Nanobody variants against an EFTu/EF1A C-terminal domain-containing protein

A surface of strands and flanking loops poses a mixed chemical problem: a binder has to cover aromatic and aliphatic side chains while compensating the polar groups between them for the water they lose. The site here, on a translation elongation factor EFTu/EF1A C-terminal domain-containing protein, was of that kind. All structures and binding effects described below were computed, and none was measured.

The target sequence: MKKIAGVSLYFLTEAEGGQKGLITEDFSTPVVFDVDQDLRFGLWSVVVKLHCKPSELRQAQGELYYLFHDSTEVPHHLLEPGNTFSLKTNRTIAKGRIESIIEK

The starting nanobody: QVQLVESGGALVQPGGSLRLSCAASGFTFSKSPMRWYRQAPGKEREWVAGIDQKGYGTKYEDSVKGRFTISRDDARNTVYLQMNSLKPEDTAVYYCAKGDISGDDLTPDYWGQGTQVTVSS

Numbering runs sequentially along each chain, not by an antibody scheme. Target residues are always labelled as such, and all others belong to the nanobody. Each design was made from and compared with the reference, the best design up to that point, beginning with the starting nanobody.

The first design combined G to N at position 50 in CDR2 with G to D at position 103 in CDR3, and it underperformed in silico. G50 had only grazed target F68, as G103 had target K2 and Y65. The variant could not be placed reliably, and such faint contacts did not reveal which swap was responsible.

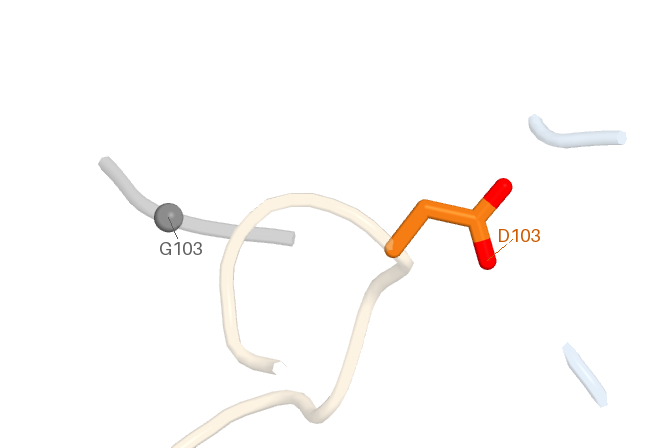
G to D at position 103, overlaid on the reference pose, with the old side chain gray and the new one orange; target residues, blue in close-ups, are too distant to appear here. In every panel, a dashed line is a polar contact in that particular model; the text follows the consensus of the predictions, so the two can differ.

Swapping Y to Q at position 56 in CDR2 was predicted to be harmful. The tyrosine had rested against target P30, T89 and N90, whereas glutamine gave no dependable binding geometry. A flexible amide was probably a poor substitute for a flat ring against proline.

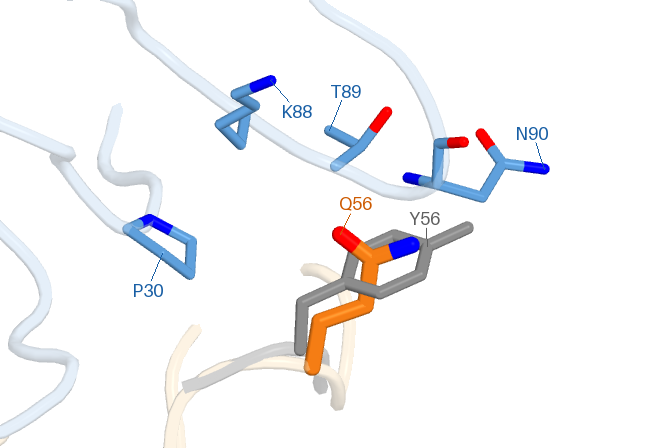
Y to Q at position 56, overlaid on the reference pose, with target P30, K88, T89 and N90.

With Y to V at position 56, the modelled interface deteriorated too, and no convincing complex emerged. Valine is hydrophobic but short, which suggested that covering target P30 and T89 took the reach and breadth of the ring.

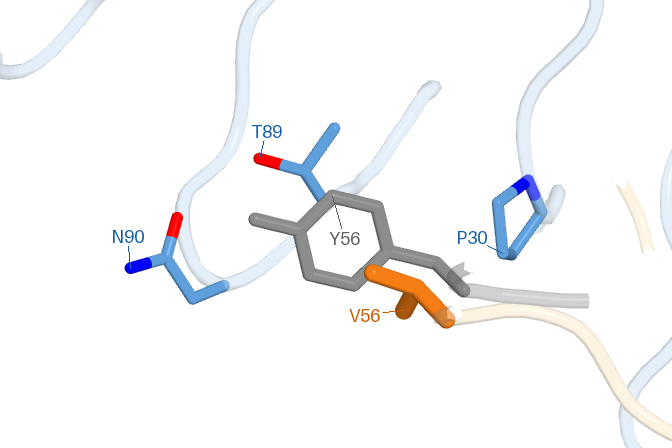
Y to V at position 56, with target P30, T89 and N90.

Pairing I to V at position 51 in CDR2 with I to P at position 101 in CDR3 was predicted to be damaging. I51 had scarcely reached target F68, while I101 had lain against target D26 and F27. Proline could have disturbed that packing or the loop's shape, but the variant's placement was uncertain and neither swap was tested alone.

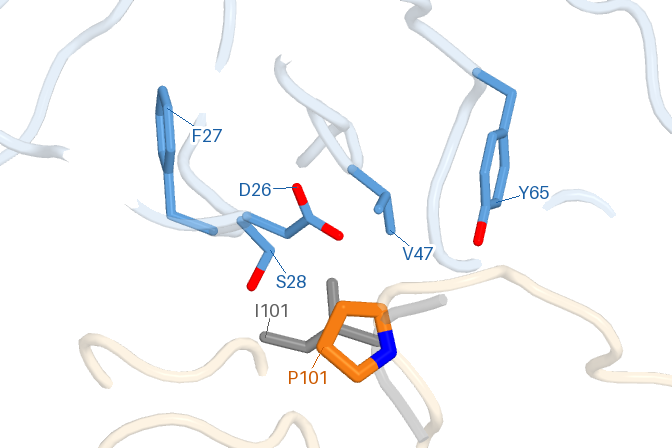
I to P at position 101, with target D26, F27, S28, V47 and Y65.

With G to D at position 57 in CDR2, the modelled interface improved, and this design became the reference. Glycine had merely brushed target P30, S45 and F68. Aspartate packed against target W44, S45 and F68 and hydrogen-bonded to the backbone of that serine. Filling the space with a side chain that had a polar partner apparently outweighed losses elsewhere, including the salt bridge from K31 to target E25.

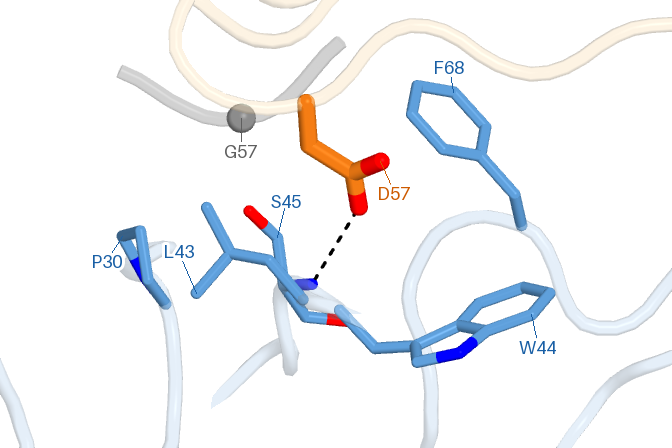
G to D at position 57, with target P30, L43, W44, S45 and F68.

A design carrying D to R at position 52 and K to L at position 59, both in CDR2, underperformed badly in silico. D52 had hydrogen-bonded to target S45, and K59 had bonded to the backbone of target L43 while lying along target W44 and F68. No reliable pose remained. Either the bulky charge reversal or the loss of lysine's amine could have been responsible.

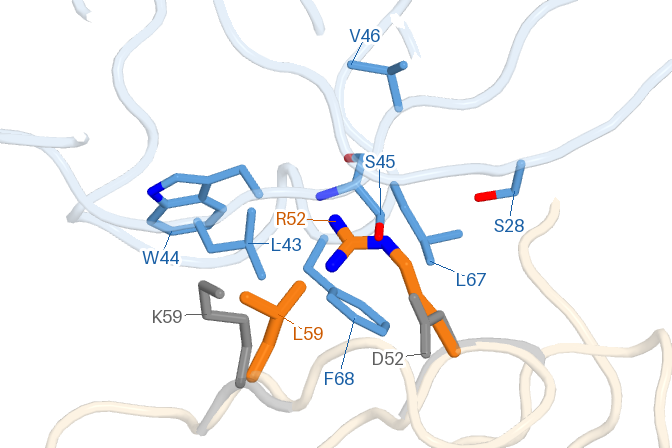
D to R at position 52 and K to L at position 59, overlaid on the reference pose, with target residues including L43, W44, S45 and F68.

Swapping K to Y at position 54 in CDR2 was predicted to be highly advantageous, and it was carried into the reference. Lysine had found no lasting partner, whereas tyrosine settled against target T29, P30 and T89. Proline's ring and threonine's methyl groups offer nonpolar surface that plausibly suited an aromatic face. D57 also gained contact with target L43, although Q53 lost its hold on target S28.

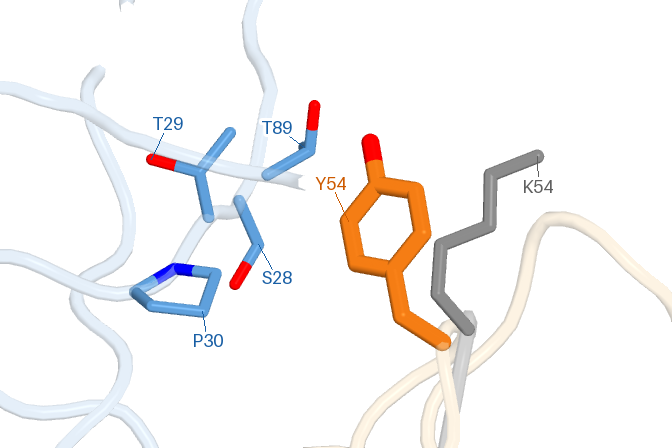
K to Y at position 54, with target S28, T29, P30 and T89.

With D to Y at position 57, the modelled interface deteriorated sharply. Aspartate had fitted among target L43, W44, S45 and F68, but the tyrosine variant could not be positioned with confidence. The ring was probably too large for that space and unable to reproduce the hydrogen bond to the target backbone.

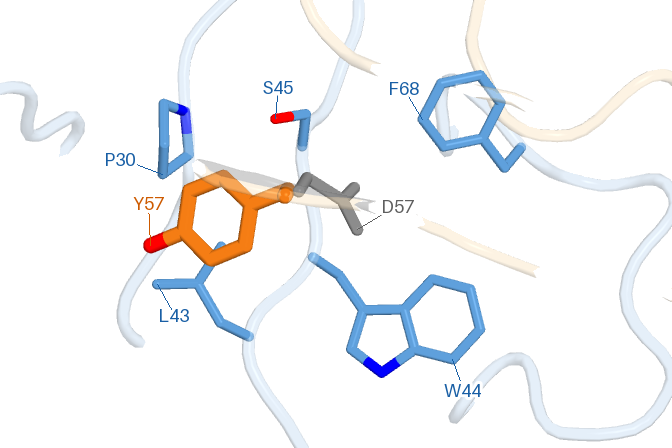
D to Y at position 57, overlaid on the reference pose, with target P30, L43, W44, S45 and F68.

Together, D to E at position 52 and S to T at position 102 in CDR3 were predicted to be very harmful. S102 had only skimmed target D26 and K49, while D52 had bonded to target S45. Glutamate's extra methylene may have spoiled that bond despite preserving the charge, though with two swaps and no trustworthy pose the cause stayed open.

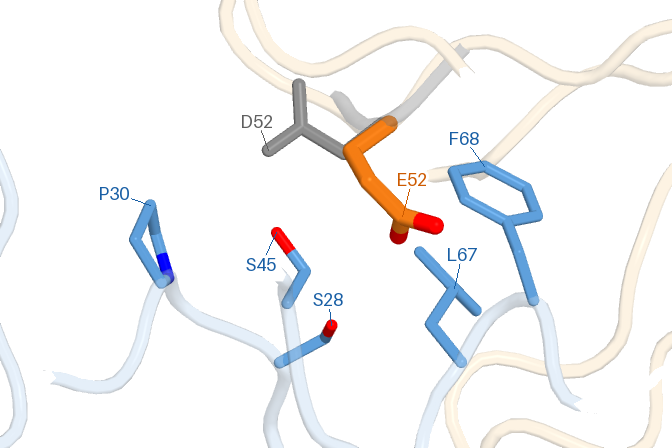
D to E at position 52, overlaid on the reference pose, with target S28, P30, S45, L67 and F68.

Combining Y to G at position 56 with D to M at position 105 in CDR3 gave a design that greatly underperformed in silico. Glycine gave up the ring's packing on target P30 and T89 and only grazed target L43. D105 had lightly touched target Y65 and H69, and methionine made no persistent contact. The missing ring fitted the earlier results at position 56, but methionine may have added to the loss.

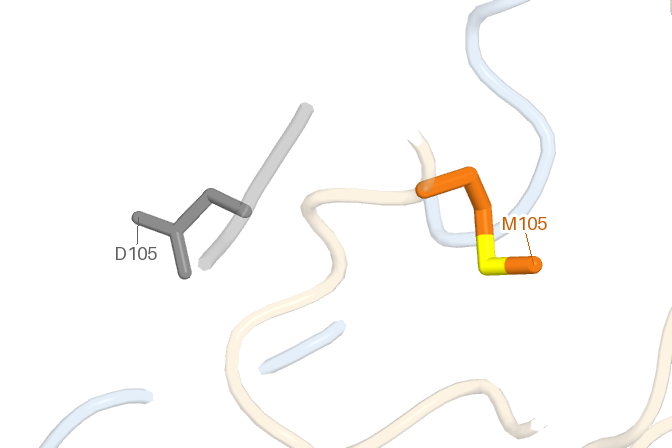
D to M at position 105, with the reference overlaid on the new pose and no target residue near enough to draw.

Two CDR3 swaps, G to L at position 99 and L to V at position 106, improved the modelled interface greatly, and both entered the reference. L106 had hardly reached target H69, whereas V106 packed against target Y65 and L67. L99 just touched target F68, where glycine had made no stable contact. New backbone hydrogen bonds linked I101 to target K49 and D104 to target K2, although R35 lost its bond to the backbone of target L67. The loop seemed to have reseated, an effect attributable only to the pair.

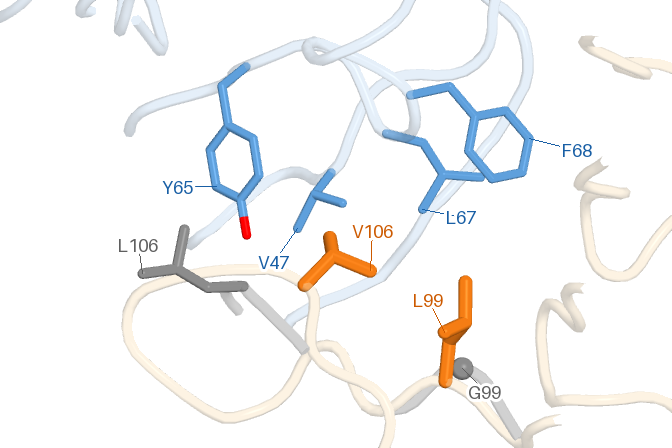
L to V at position 106 and G to L at position 99, with the previous reference overlaid on the new pose, beside target V47, Y65, L67 and F68.

On its own, G to D at position 103 was predicted to be damaging. In the current reference, G103 made a backbone hydrogen bond with target K49, and aspartate made one with target Y65 instead. D105 also lost its packing on target K2, while framework D62 left target T72 and sat near the like charge of target E73. Glycine may have allowed a loop shape that aspartate disfavored.

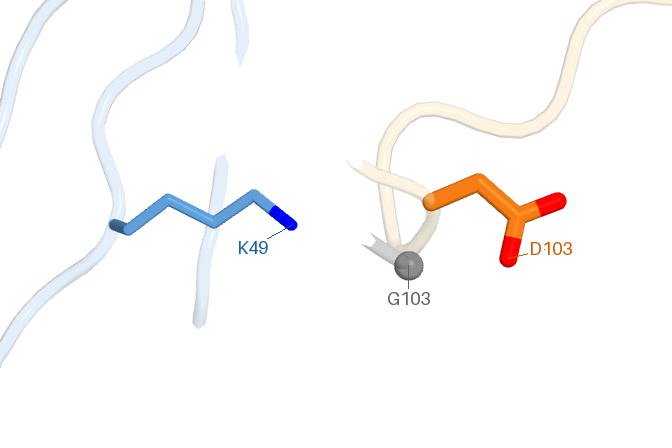
G to D at position 103, with target K49.

The design with K to W at position 59 underperformed severely in silico. Lysine had done two jobs, packing along target W44 and F68 and hydrogen-bonding to the backbone of target L43. Tryptophan yielded no credible pose, presumably because a broad, rigid ring could not follow the same path, even beside aromatic neighbors.

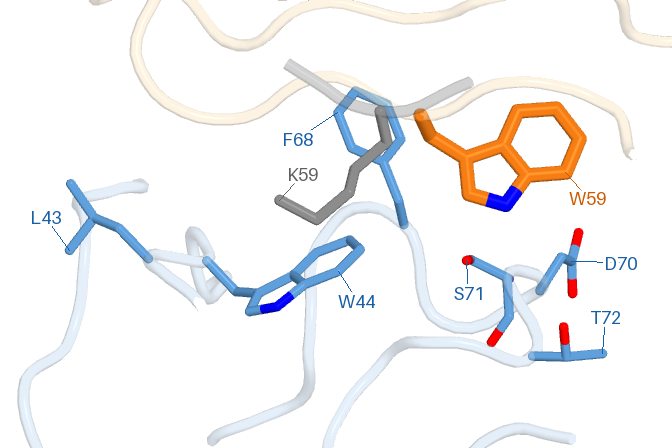
K to W at position 59, with target L43, W44, F68, D70, S71 and T72.

Swapping D to F at position 52 was predicted to be very damaging. Phenylalanine could not supply aspartate's hydrogen bond to target S45, and the complex was no longer modelled with confidence. Along with the arginine and glutamate designs, this suggested a need for a short polar side chain.

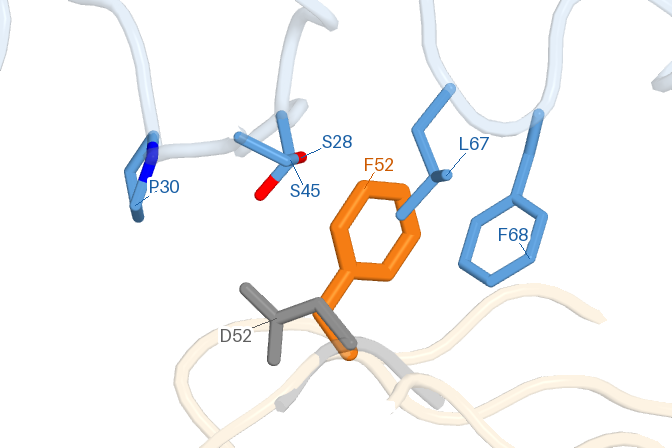
D to F at position 52, overlaid on the reference pose, with target S28, P30, S45, L67 and F68.

After D to A at position 57, the modelled interface deteriorated greatly. Alanine still met target W44 but lost the packing on target S45 and F68, along with the hydrogen bond to the target backbone. Since glycine, alanine and tyrosine all trailed aspartate, both its size and its polar tip probably mattered.

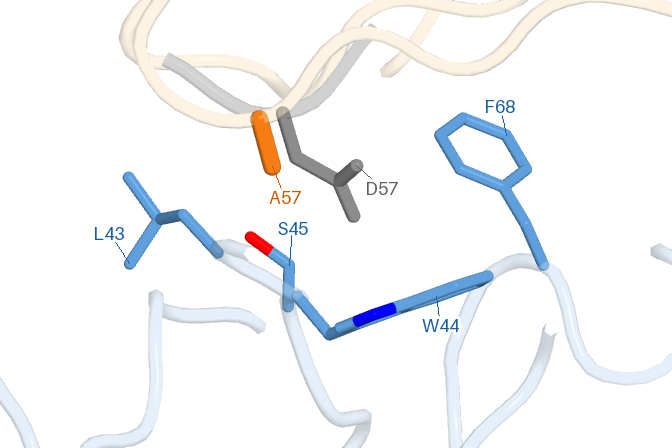
D to A at position 57, with target L43, W44, S45 and F68.

Changing D to L at position 105 was predicted to be harmful. In this reference, aspartate packed against target K2, formed a salt bridge with it and hydrogen-bonded to target H69. Leucine kept only the packing, so the carboxylate appeared to supply something that a similar shape could not.

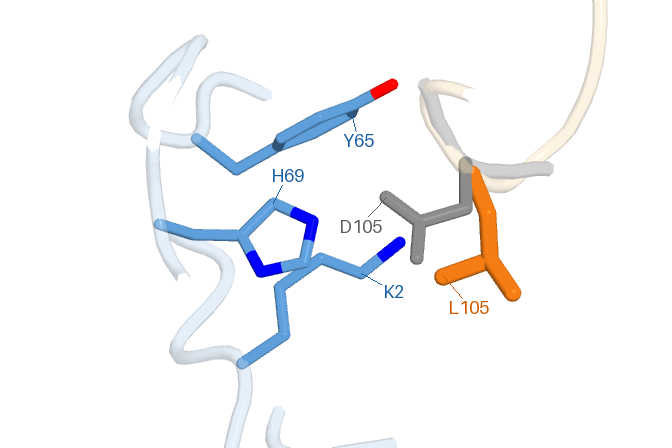
D to L at position 105, with target K2, Y65 and H69.

The design with R to I at position 35 in CDR1 underperformed by a wide margin in silico. Isoleucine retained contact with target F68 but lost arginine's salt bridge to target D70, which took a hydrogen bond from Y37 instead. The disturbance seemed to spread, since D52 lost its bond to target S45 and Y54 came away from target T29 and P30.

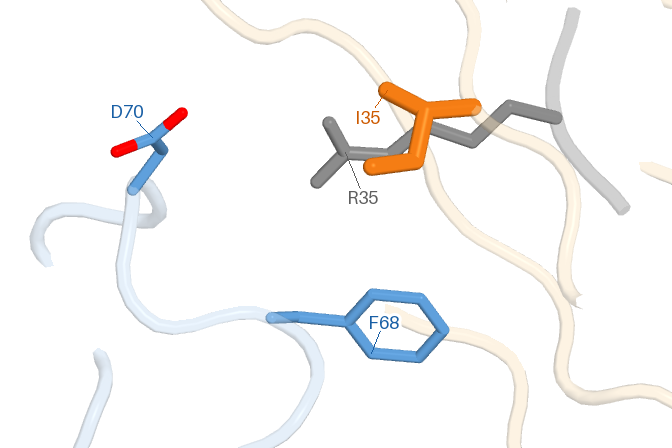
R to I at position 35, with target F68 and D70.

The best design overall carried G to D at position 57, K to Y at position 54, G to L at position 99 and L to V at position 106. It far outperformed the start in silico, and its interface was predicted with confidence.

Its sequence: QVQLVESGGALVQPGGSLRLSCAASGFTFSKSPMRWYRQAPGKEREWVAGIDQYGYDTKYEDSVKGRFTISRDDARNTVYLQMNSLKPEDTAVYYCAKLDISGDDVTPDYWGQGTQVTVSS

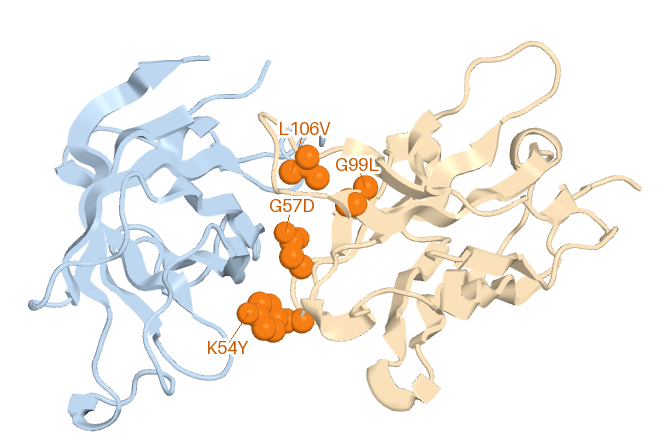
The whole final complex, with the target pale blue, the nanobody pale orange and the side chains that differ from the start as orange spheres.

The predictions favored a binder whose CDR2 laid aromatic rings, Y54 and Y56, over target P30 and T89, and met target L43 to S45 with closely fitted polar groups: short aspartates at 52 and 57 and a slender lysine at 59. They also favored complementary charges, with R35 facing target D70 and D105 facing target K2. In CDR3, they preferred the aliphatic pair L99 and V106 near target Y65, L67 and F68, with I101 against target F27 and V47 and glycine at 103, in the stretch that made backbone hydrogen bonds with target K49. The changes to avoid, by these predictions, were extra bulk at 52, 57 or 59, trimming 57, removing the ring at 56, putting aspartate at 103, and trading the salt bridge at 35 or 105 for a hydrophobic side chain.